Interviewer: How does an antibody grip a surface where acidic and basic side chains crowd around exposed tryptophan? That is the problem at this site on a bacterial Fis family transcriptional regulator.

The target is: MRKTDKKRENALRTVLTDVCEIAQREYRGFEWLTHLVNYENFPRSLKIICIFNTNADLEQADTSALSELIRENLASIEVKIKDINQHVRFDTEEMCEYENNGKWNERLQ

The starting Fv is: VH: EVQLVQSGAEVKKPGASVKVSCKASGYDVTDRSMHWVRQAPGQGLEWIGGIYPLILRAIYRRKFQGRVTMTADTSTSTVYMELSSLRSEDTAVYYCARRLRIYFDYWGQGTLVTVSS VL: DVQVTQSPSSLSASVGDRVTITCRSSQSLQDVVGLNRLSWYLHKPGKAPQLLIYELSKRASGVPDRFSGSGSGTDFTLTISSLQPEDFATYYCMQRDYTTFTFGQGTKVEIK

Modelled complex:
Amino acid sequence: MRKTDKKRENALRTVLTDVCEIAQREYRGFEWLTHLVNYENFPRSLKIICIFNTNADLEQADTSALSELIRENLASIEVKIKDINQHVRFDTEEMCEYENNGKWNERLQ
Amino acid sequence: EVQLVQSGAEVKKPGASVKVSCKASGYDVTDRSMHWVRQAPGQGLEWIGGIYPLILRAIYRRKFQGRVTMTADTSTSTVYMELSSLRSEDTAVYYCARRLRIYFDYWGQGTLVTVSS
Amino acid sequence: DVQVTQSPSSLSASVGDRVTITCRSSQSLQDVVGLNRLSWYLHKPGKAPQLLIYELSKRASGVPDRFSGSGSGTDFTLTISSLQPEDFATYYCMQRDYTTFTFGQGTKVEIK
């Protein structure tokens, strides 16, 4: 990983930690989030995966508001996203359990 | 089969810290969060917090915020809970427990922590 | 914080008795999606807690048929249809509210 990529990775972890803490308090069933990125194709390759406990919890969540929160926090570290909806995905532990026996390292590939 | 094996009993003085380990086997420790639950003498079960080893993030019950730190070493499949500024009311059996969605399906054998002057 | 209250705090029973334990949530607005997925745990001194019932009424692996869970809304029940010697223990219900897990205070089942 290049020195500039490492600085960017650290900045992403910081702001997405802030998003995660807000979401855990404000969205019923929100569990955690992670990001996937290939710095050879940044920021187009950036994906933020928001994980809810159940499909029902996700269905009732205001995902547009959560996506906007993510966009605002990314902008604060100079990561400007044209269409945030192409960078944020939503998933559930319920579906991971059903489809992947709870194995996130397989599901997030 | 899933097993959670905890470190041995500890005796501490007030004001000290304690670090309890929980070694997981039978599954990939990064697949599920690991939580800590304690039982003080004559009391019920009390949730302390949990850690998500895949992303090395922890969440703590508000009561423990500032005194507890949870960490993980995925290379050894081990999670840790450190409780600082110990008081006599922290005397309890501490359990690690694996979370499956909204339940705890596997538990460690427990670690007795005694805080006495 | 959501409060979870178990009833009774303790009971005395004989082998073969039918035992019921109730768990009640303090907040009705927790009736929506998550509250009906209550779990029950068995705990014996010197042993790890053991999951008995998950998703309100499903028995965990290896749990005998004499254990059943039921309920709706804010009121939930664990039933042991015919108490056995190994069932003398403390029983806990647990619910989750956002990120917080909350156990009931426990019900101790003792030999009469």

Designer: It has to reconcile charge pairing, hydrogen bonding and nonpolar packing. All structures here are modeled, so every binding effect is a prediction, not a measurement. Numbering is sequential along each chain; H: and L: mark the antibody's heavy and light chains, and unprefixed residues are the target's.

Interviewer: What does H:p.Leu56Asp do?

Designer: This CDR-H2 leucine has no stable target contact. The mutation is predicted to be advantageous and becomes the reference, the design to build on and compare against. Aspartate finds no partner either, while H:Arg101 shifts from Glu94 to Asn53. These contacts do not clearly explain the gain.

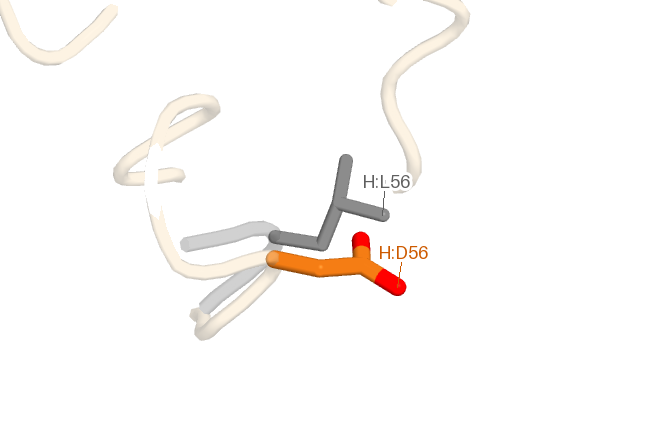
H:p.Leu56Asp, with the old side chain gray and the new one orange; target residues, blue in close-ups, are too distant to appear. Dashes in these pictures mark polar contacts in a single prediction; a bond that most other predictions lack is treated as absent in the text.

Interviewer: And H:p.Ile102Asn, in CDR-H3?

Designer: The isoleucine only grazes Asn53. The calculation strongly favors this candidate, so it carries forward. Asparagine hydrogen-bonds to Asn53, though L:Val32 leaves Gln60. An amide probably suits this polar neighbor better than a hydrocarbon does.

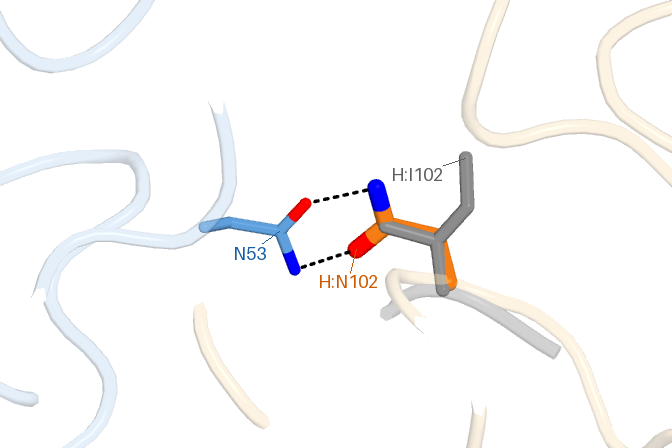
H:p.Ile102Asn beside target Asn53.

Interviewer: What about H:p.Ile55Val + L:p.Thr99Val?

Designer: H:Ile55 rests against Trp32, and L:Thr99 against Gln24. The pair is computed to be favorable, and both join the reference. H:Val55 touches Trp32 and Thr34, L:Val99 keeps Gln24, and H:Arg57 gains a hydrogen bond to the Leu33 backbone. A snugger fit along the target strand may help, but neither mutation can be credited alone.

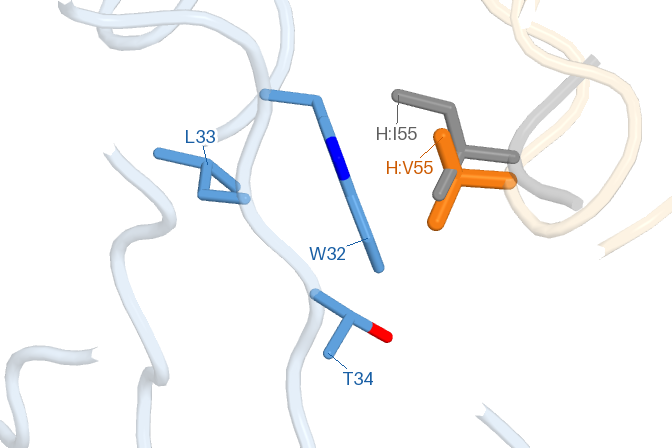
H:p.Ile55Val with target Trp32, Leu33 and Thr34.

Interviewer: How does H:p.Tyr52Met fare?

Designer: This CDR-H2 tyrosine lies against Glu31 and Trp32, hydrogen-bonding to the glutamate's side chain and backbone. Methionine is predicted to be tolerated without gain, so the reference stands. It keeps Trp32, and H:Leu54 picks up Trp104. Packing may offset the lost hydrogen bonds.

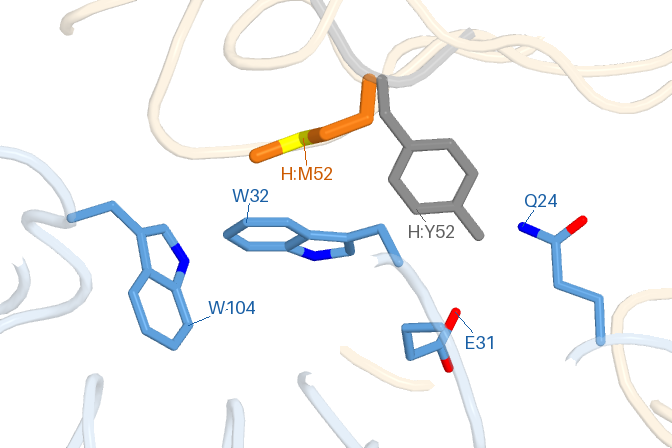
H:p.Tyr52Met with target Gln24, Glu31, Trp32 and Trp104.

Interviewer: What happens with H:p.Asp31Leu + H:p.Arg99Tyr?

Designer: H:Asp31, in CDR-H1, touches Gly102 and Lys103 and hydrogen-bonds to the Trp104 backbone. H:Arg99, in CDR-H3, forms salt bridges with Glu31 and Glu93. The combination is predicted to be severely damaging and is dropped. No reliable bound arrangement emerges. Losing those polar interactions is a plausible cause, though the two effects cannot be separated.

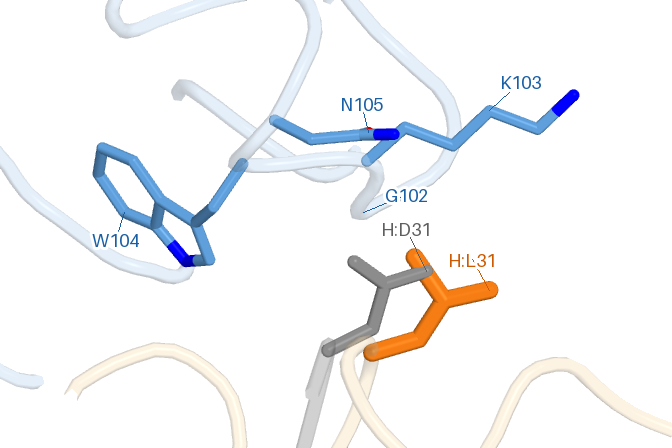
H:p.Asp31Leu with target Gly102, Lys103, Trp104 and Asn105.

Interviewer: And L:p.Tyr98Phe, in CDR-L3?

Designer: The tyrosine lies along Arg25, Glu26, Tyr27 and Arg28. The calculation is indifferent, and tyrosine stays. Phenylalanine covers the same stretch, suggesting that the hydroxyl adds little.

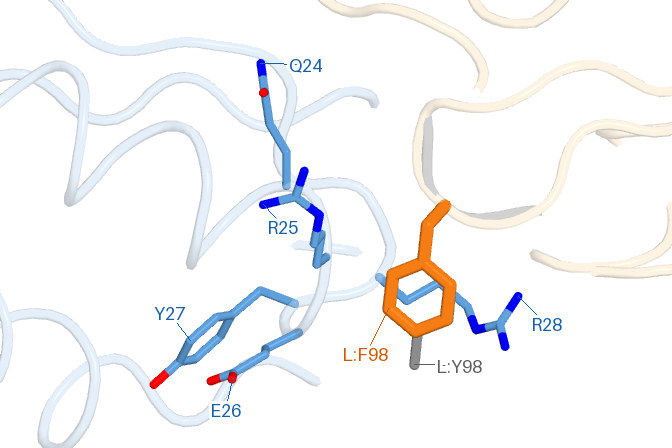
L:p.Tyr98Phe beside the target stretch from Gln24 to Arg28.

Interviewer: What of its neighbor, L:p.Asp97Glu?

Designer: The aspartate makes a salt bridge with Arg28. This mutation is computed to be neutral and is not kept. Glutamate holds no lasting contact despite having the same charge, so that bridge probably contributes little.

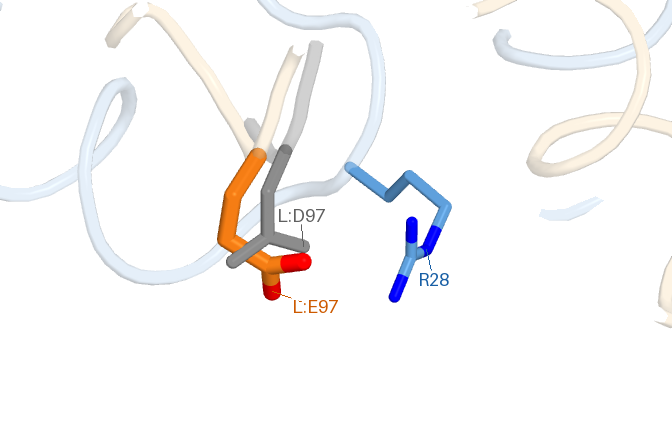
L:p.Asp97Glu with target Arg28.

Interviewer: How about H:p.Leu54Arg + H:p.Arg57Asn?

Designer: In CDR-H2, H:Leu54 leans on Trp32, while H:Arg57 lies against Thr17 and Cys20 and hydrogen-bonds to Thr17 and the Leu33 backbone. The calculation heavily disfavors the pair, leaving the reference unchanged. The antibody cannot be placed with confidence. A charge may fit poorly where leucine sits, and asparagine lacks arginine's reach, but either or both could be responsible.

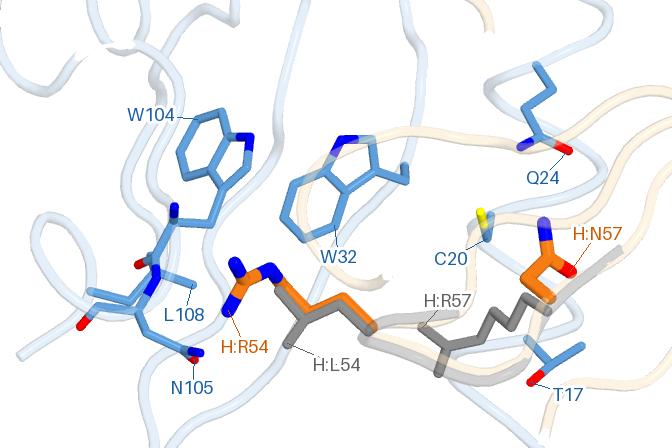
H:p.Leu54Arg + H:p.Arg57Asn laid onto the reference pose, with target residues including Thr17, Cys20, Trp32 and Trp104.

Interviewer: What does H:p.Arg101Lys change?

Designer: This CDR-H3 arginine hydrogen-bonds to Asn53 through its own backbone. Lysine is predicted to be tolerated, with no advantage to carry forward. The bond persists, as expected for one that needs no particular side chain. Elsewhere, H:Leu54 gains Trp104 and H:Asp28 loses its hydrogen bond to Asn105.

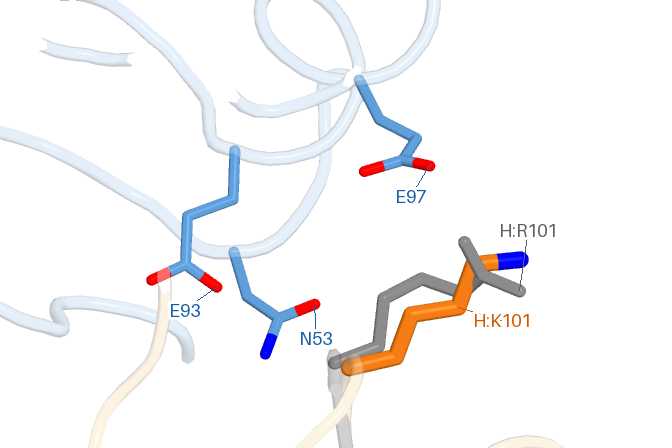
H:p.Arg101Lys with target Asn53, Glu93 and Glu97.

Interviewer: And L:p.Arg96Asn?

Designer: This CDR-L3 arginine forms a salt bridge with Glu31. Its replacement is computed to be highly unfavorable, so arginine stays. The model gives no trustworthy pose to inspect. Since this mutation comes alone, the position clearly matters to the prediction, probably because a short, neutral amide cannot balance Glu31's charge.

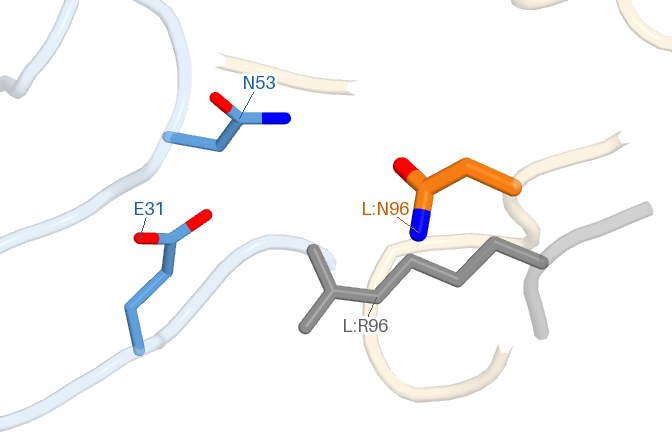
L:p.Arg96Asn with target Glu31 and Asn53.

Interviewer: What about H:p.Leu100Val?

Designer: The leucine, in CDR-H3, merely brushes Glu97. The calculation neither favors nor disfavors valine, and the reference holds. Valine has no consistent partner, while H:Arg101 gains packing against Asn53. This side chain seems to contribute little to the interface.

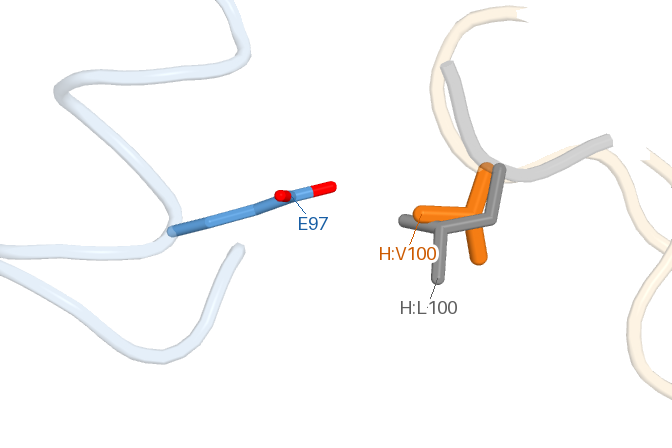
H:p.Leu100Val near target Glu97.

Interviewer: How does L:p.Tyr98Lys compare?

Designer: The tyrosine, again, spans Arg25 to Arg28. Lysine is predicted to be tolerated, about level with the reference, and is not adopted. It touches only Glu26. H:Ile59 gains Glu21 and Arg25, and H:Leu54 gains Trp104, while H:Asp28 loses Asn105 and H:Asp31 loses Lys103. The gains may compensate for the losses.

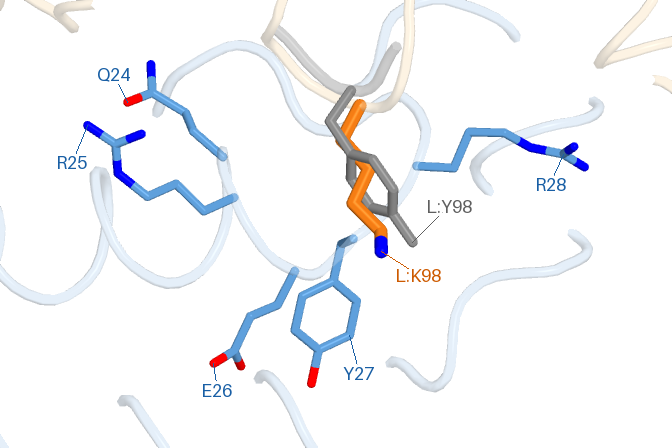
L:p.Tyr98Lys beside target Gln24 through Arg28.

Interviewer: What comes of H:p.Asp31Glu?

Designer: The aspartate contacts Gly102, Lys103 and the Trp104 backbone. The longer acid is computed to be neutral, so aspartate remains. Glutamate keeps Gly102 and trades the backbone hydrogen bond for a salt bridge with Lys103. H:Leu54 gains Trp104, but H:Asp28 loses Asn105, H:Val55 loses Thr34, and H:Arg57 no longer packs against Thr17. It looks like an even exchange.

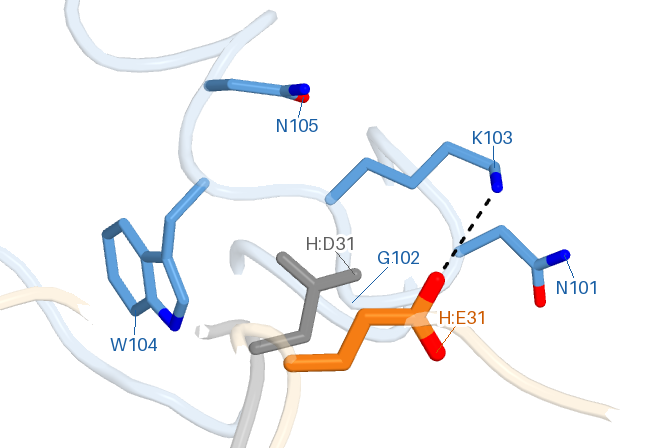
H:p.Asp31Glu beside target Asn101 through Asn105.

Interviewer: And L:p.Tyr98Leu?

Designer: This replaces the ring lying along Arg25 to Arg28. The calculation shows no preference, and the reference is retained. Leucine reaches Arg25, Tyr27 and Arg28. H:Leu54 gains Trp104, H:Asp28 loses Asn105, and the salt bridge from L:Arg37 to Asp57 disappears. Taken with phenylalanine and lysine, this suggests that neither hydroxyl nor ring is required.

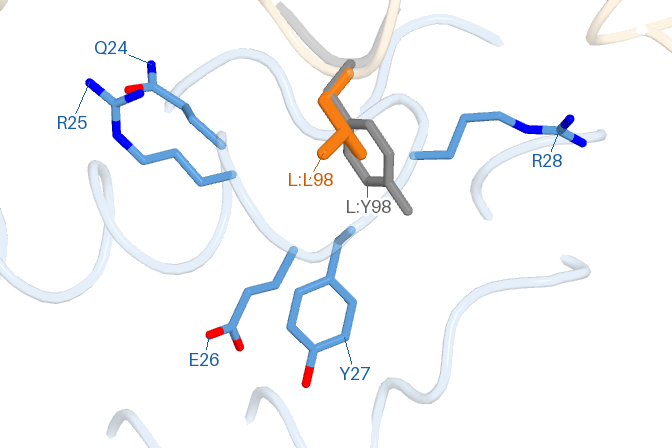
L:p.Tyr98Leu with target Gln24 through Arg28.

Interviewer: What does L:p.Val99Asn do?

Designer: The valine, in CDR-L3, sits against Gln24. Asparagine is predicted to be damaging, so valine stays. The Gln24 contact survives, and the other shifts, H:Leu54 gaining Trp104 and H:Asp28 losing Asn105, also occur in neutral candidates. Contacts therefore do not explain the result. Perhaps the amide sheds water without earning a hydrogen bond in return.

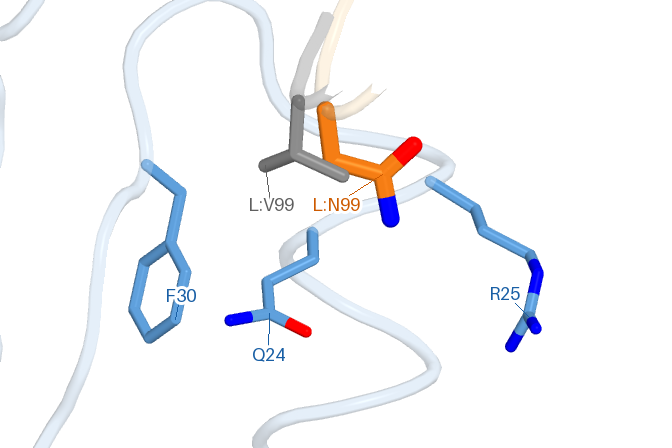
L:p.Val99Asn with target Gln24, Arg25 and Phe30.

Interviewer: How about H:p.Asp28Gln + H:p.Arg99Tyr?

Designer: H:Asp28, in CDR-H1, hydrogen-bonds to Asn105, and H:Arg99 pairs with Glu31 and Glu93. This candidate is strongly disfavored by the calculation and set aside. Glutamine has no stable partner, while tyrosine hydrogen-bonds to Glu31 and Asn53. H:Asp31 loses Gly102 and Trp104, and H:Tyr52 loses its Glu31 packing, although H:Ile59 gains Gln24 and L:Val32 gains Ala56. Neutral candidates also lose the Asn105 bond, so the missing arginine charge is the likelier cause, but no candidate isolates it.

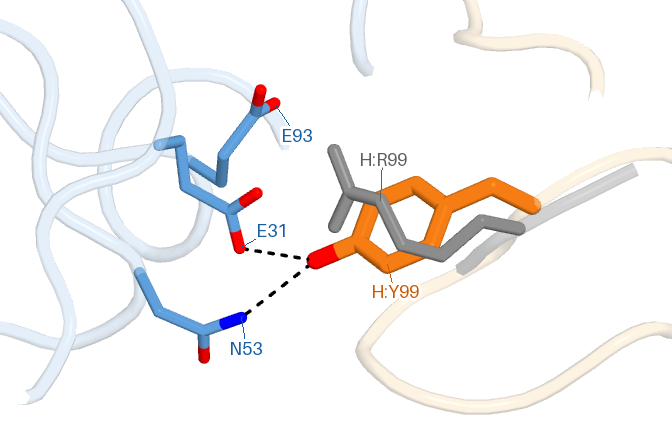
H:p.Arg99Tyr with target Glu31, Asn53 and Glu93.

Interviewer: Which design ranks best overall?

Designer: The one carrying H:p.Ile55Val + H:p.Leu56Asp + H:p.Ile102Asn + L:p.Thr99Val. It is computed to be far more favorable than the start, with a confidently modeled interface.

Its sequence is: VH: EVQLVQSGAEVKKPGASVKVSCKASGYDVTDRSMHWVRQAPGQGLEWIGGIYPLVDRAIYRRKFQGRVTMTADTSTSTVYMELSSLRSEDTAVYYCARRLRNYFDYWGQGTLVTVSS VL: DVQVTQSPSSLSASVGDRVTITCRSSQSLQDVVGLNRLSWYLHKPGKAPQLLIYELSKRASGVPDRFSGSGSGTDFTLTISSLQPEDFATYYCMQRDYVTFTFGQGTKVEIK

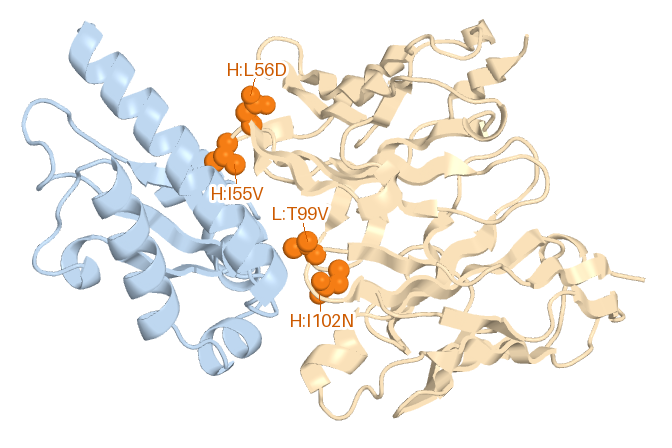
The whole final complex, with the target pale blue, the binder pale orange and side chains that differ from the start as orange spheres.

Interviewer: So what does this target want from a binder?

Designer: The predictions favor positive charge facing Glu31 and Glu93, supplied by L:Arg96 and, less certainly, H:Arg99. They also favor a hydrogen-bonding amide, H:Asn102, beside Asn53. Compact nonpolar H:Val55 and L:Val99 are favored as a pair, and H:Asp56 is preferred to leucine without touching the target. H:Leu54 on Trp32 and the long H:Arg57 reaching Thr17 and Leu33 appear worth keeping together.

There is predicted latitude at L:Tyr98 and, for the substitutions examined alone, at H:Asp31, H:Tyr52, H:Leu100, H:Arg101 and L:Asp97. The calculations argue against removing the arginines at the acidic patch, replacing H:Leu54 and H:Arg57 with arginine and asparagine together, or putting an amide in place of L:Val99.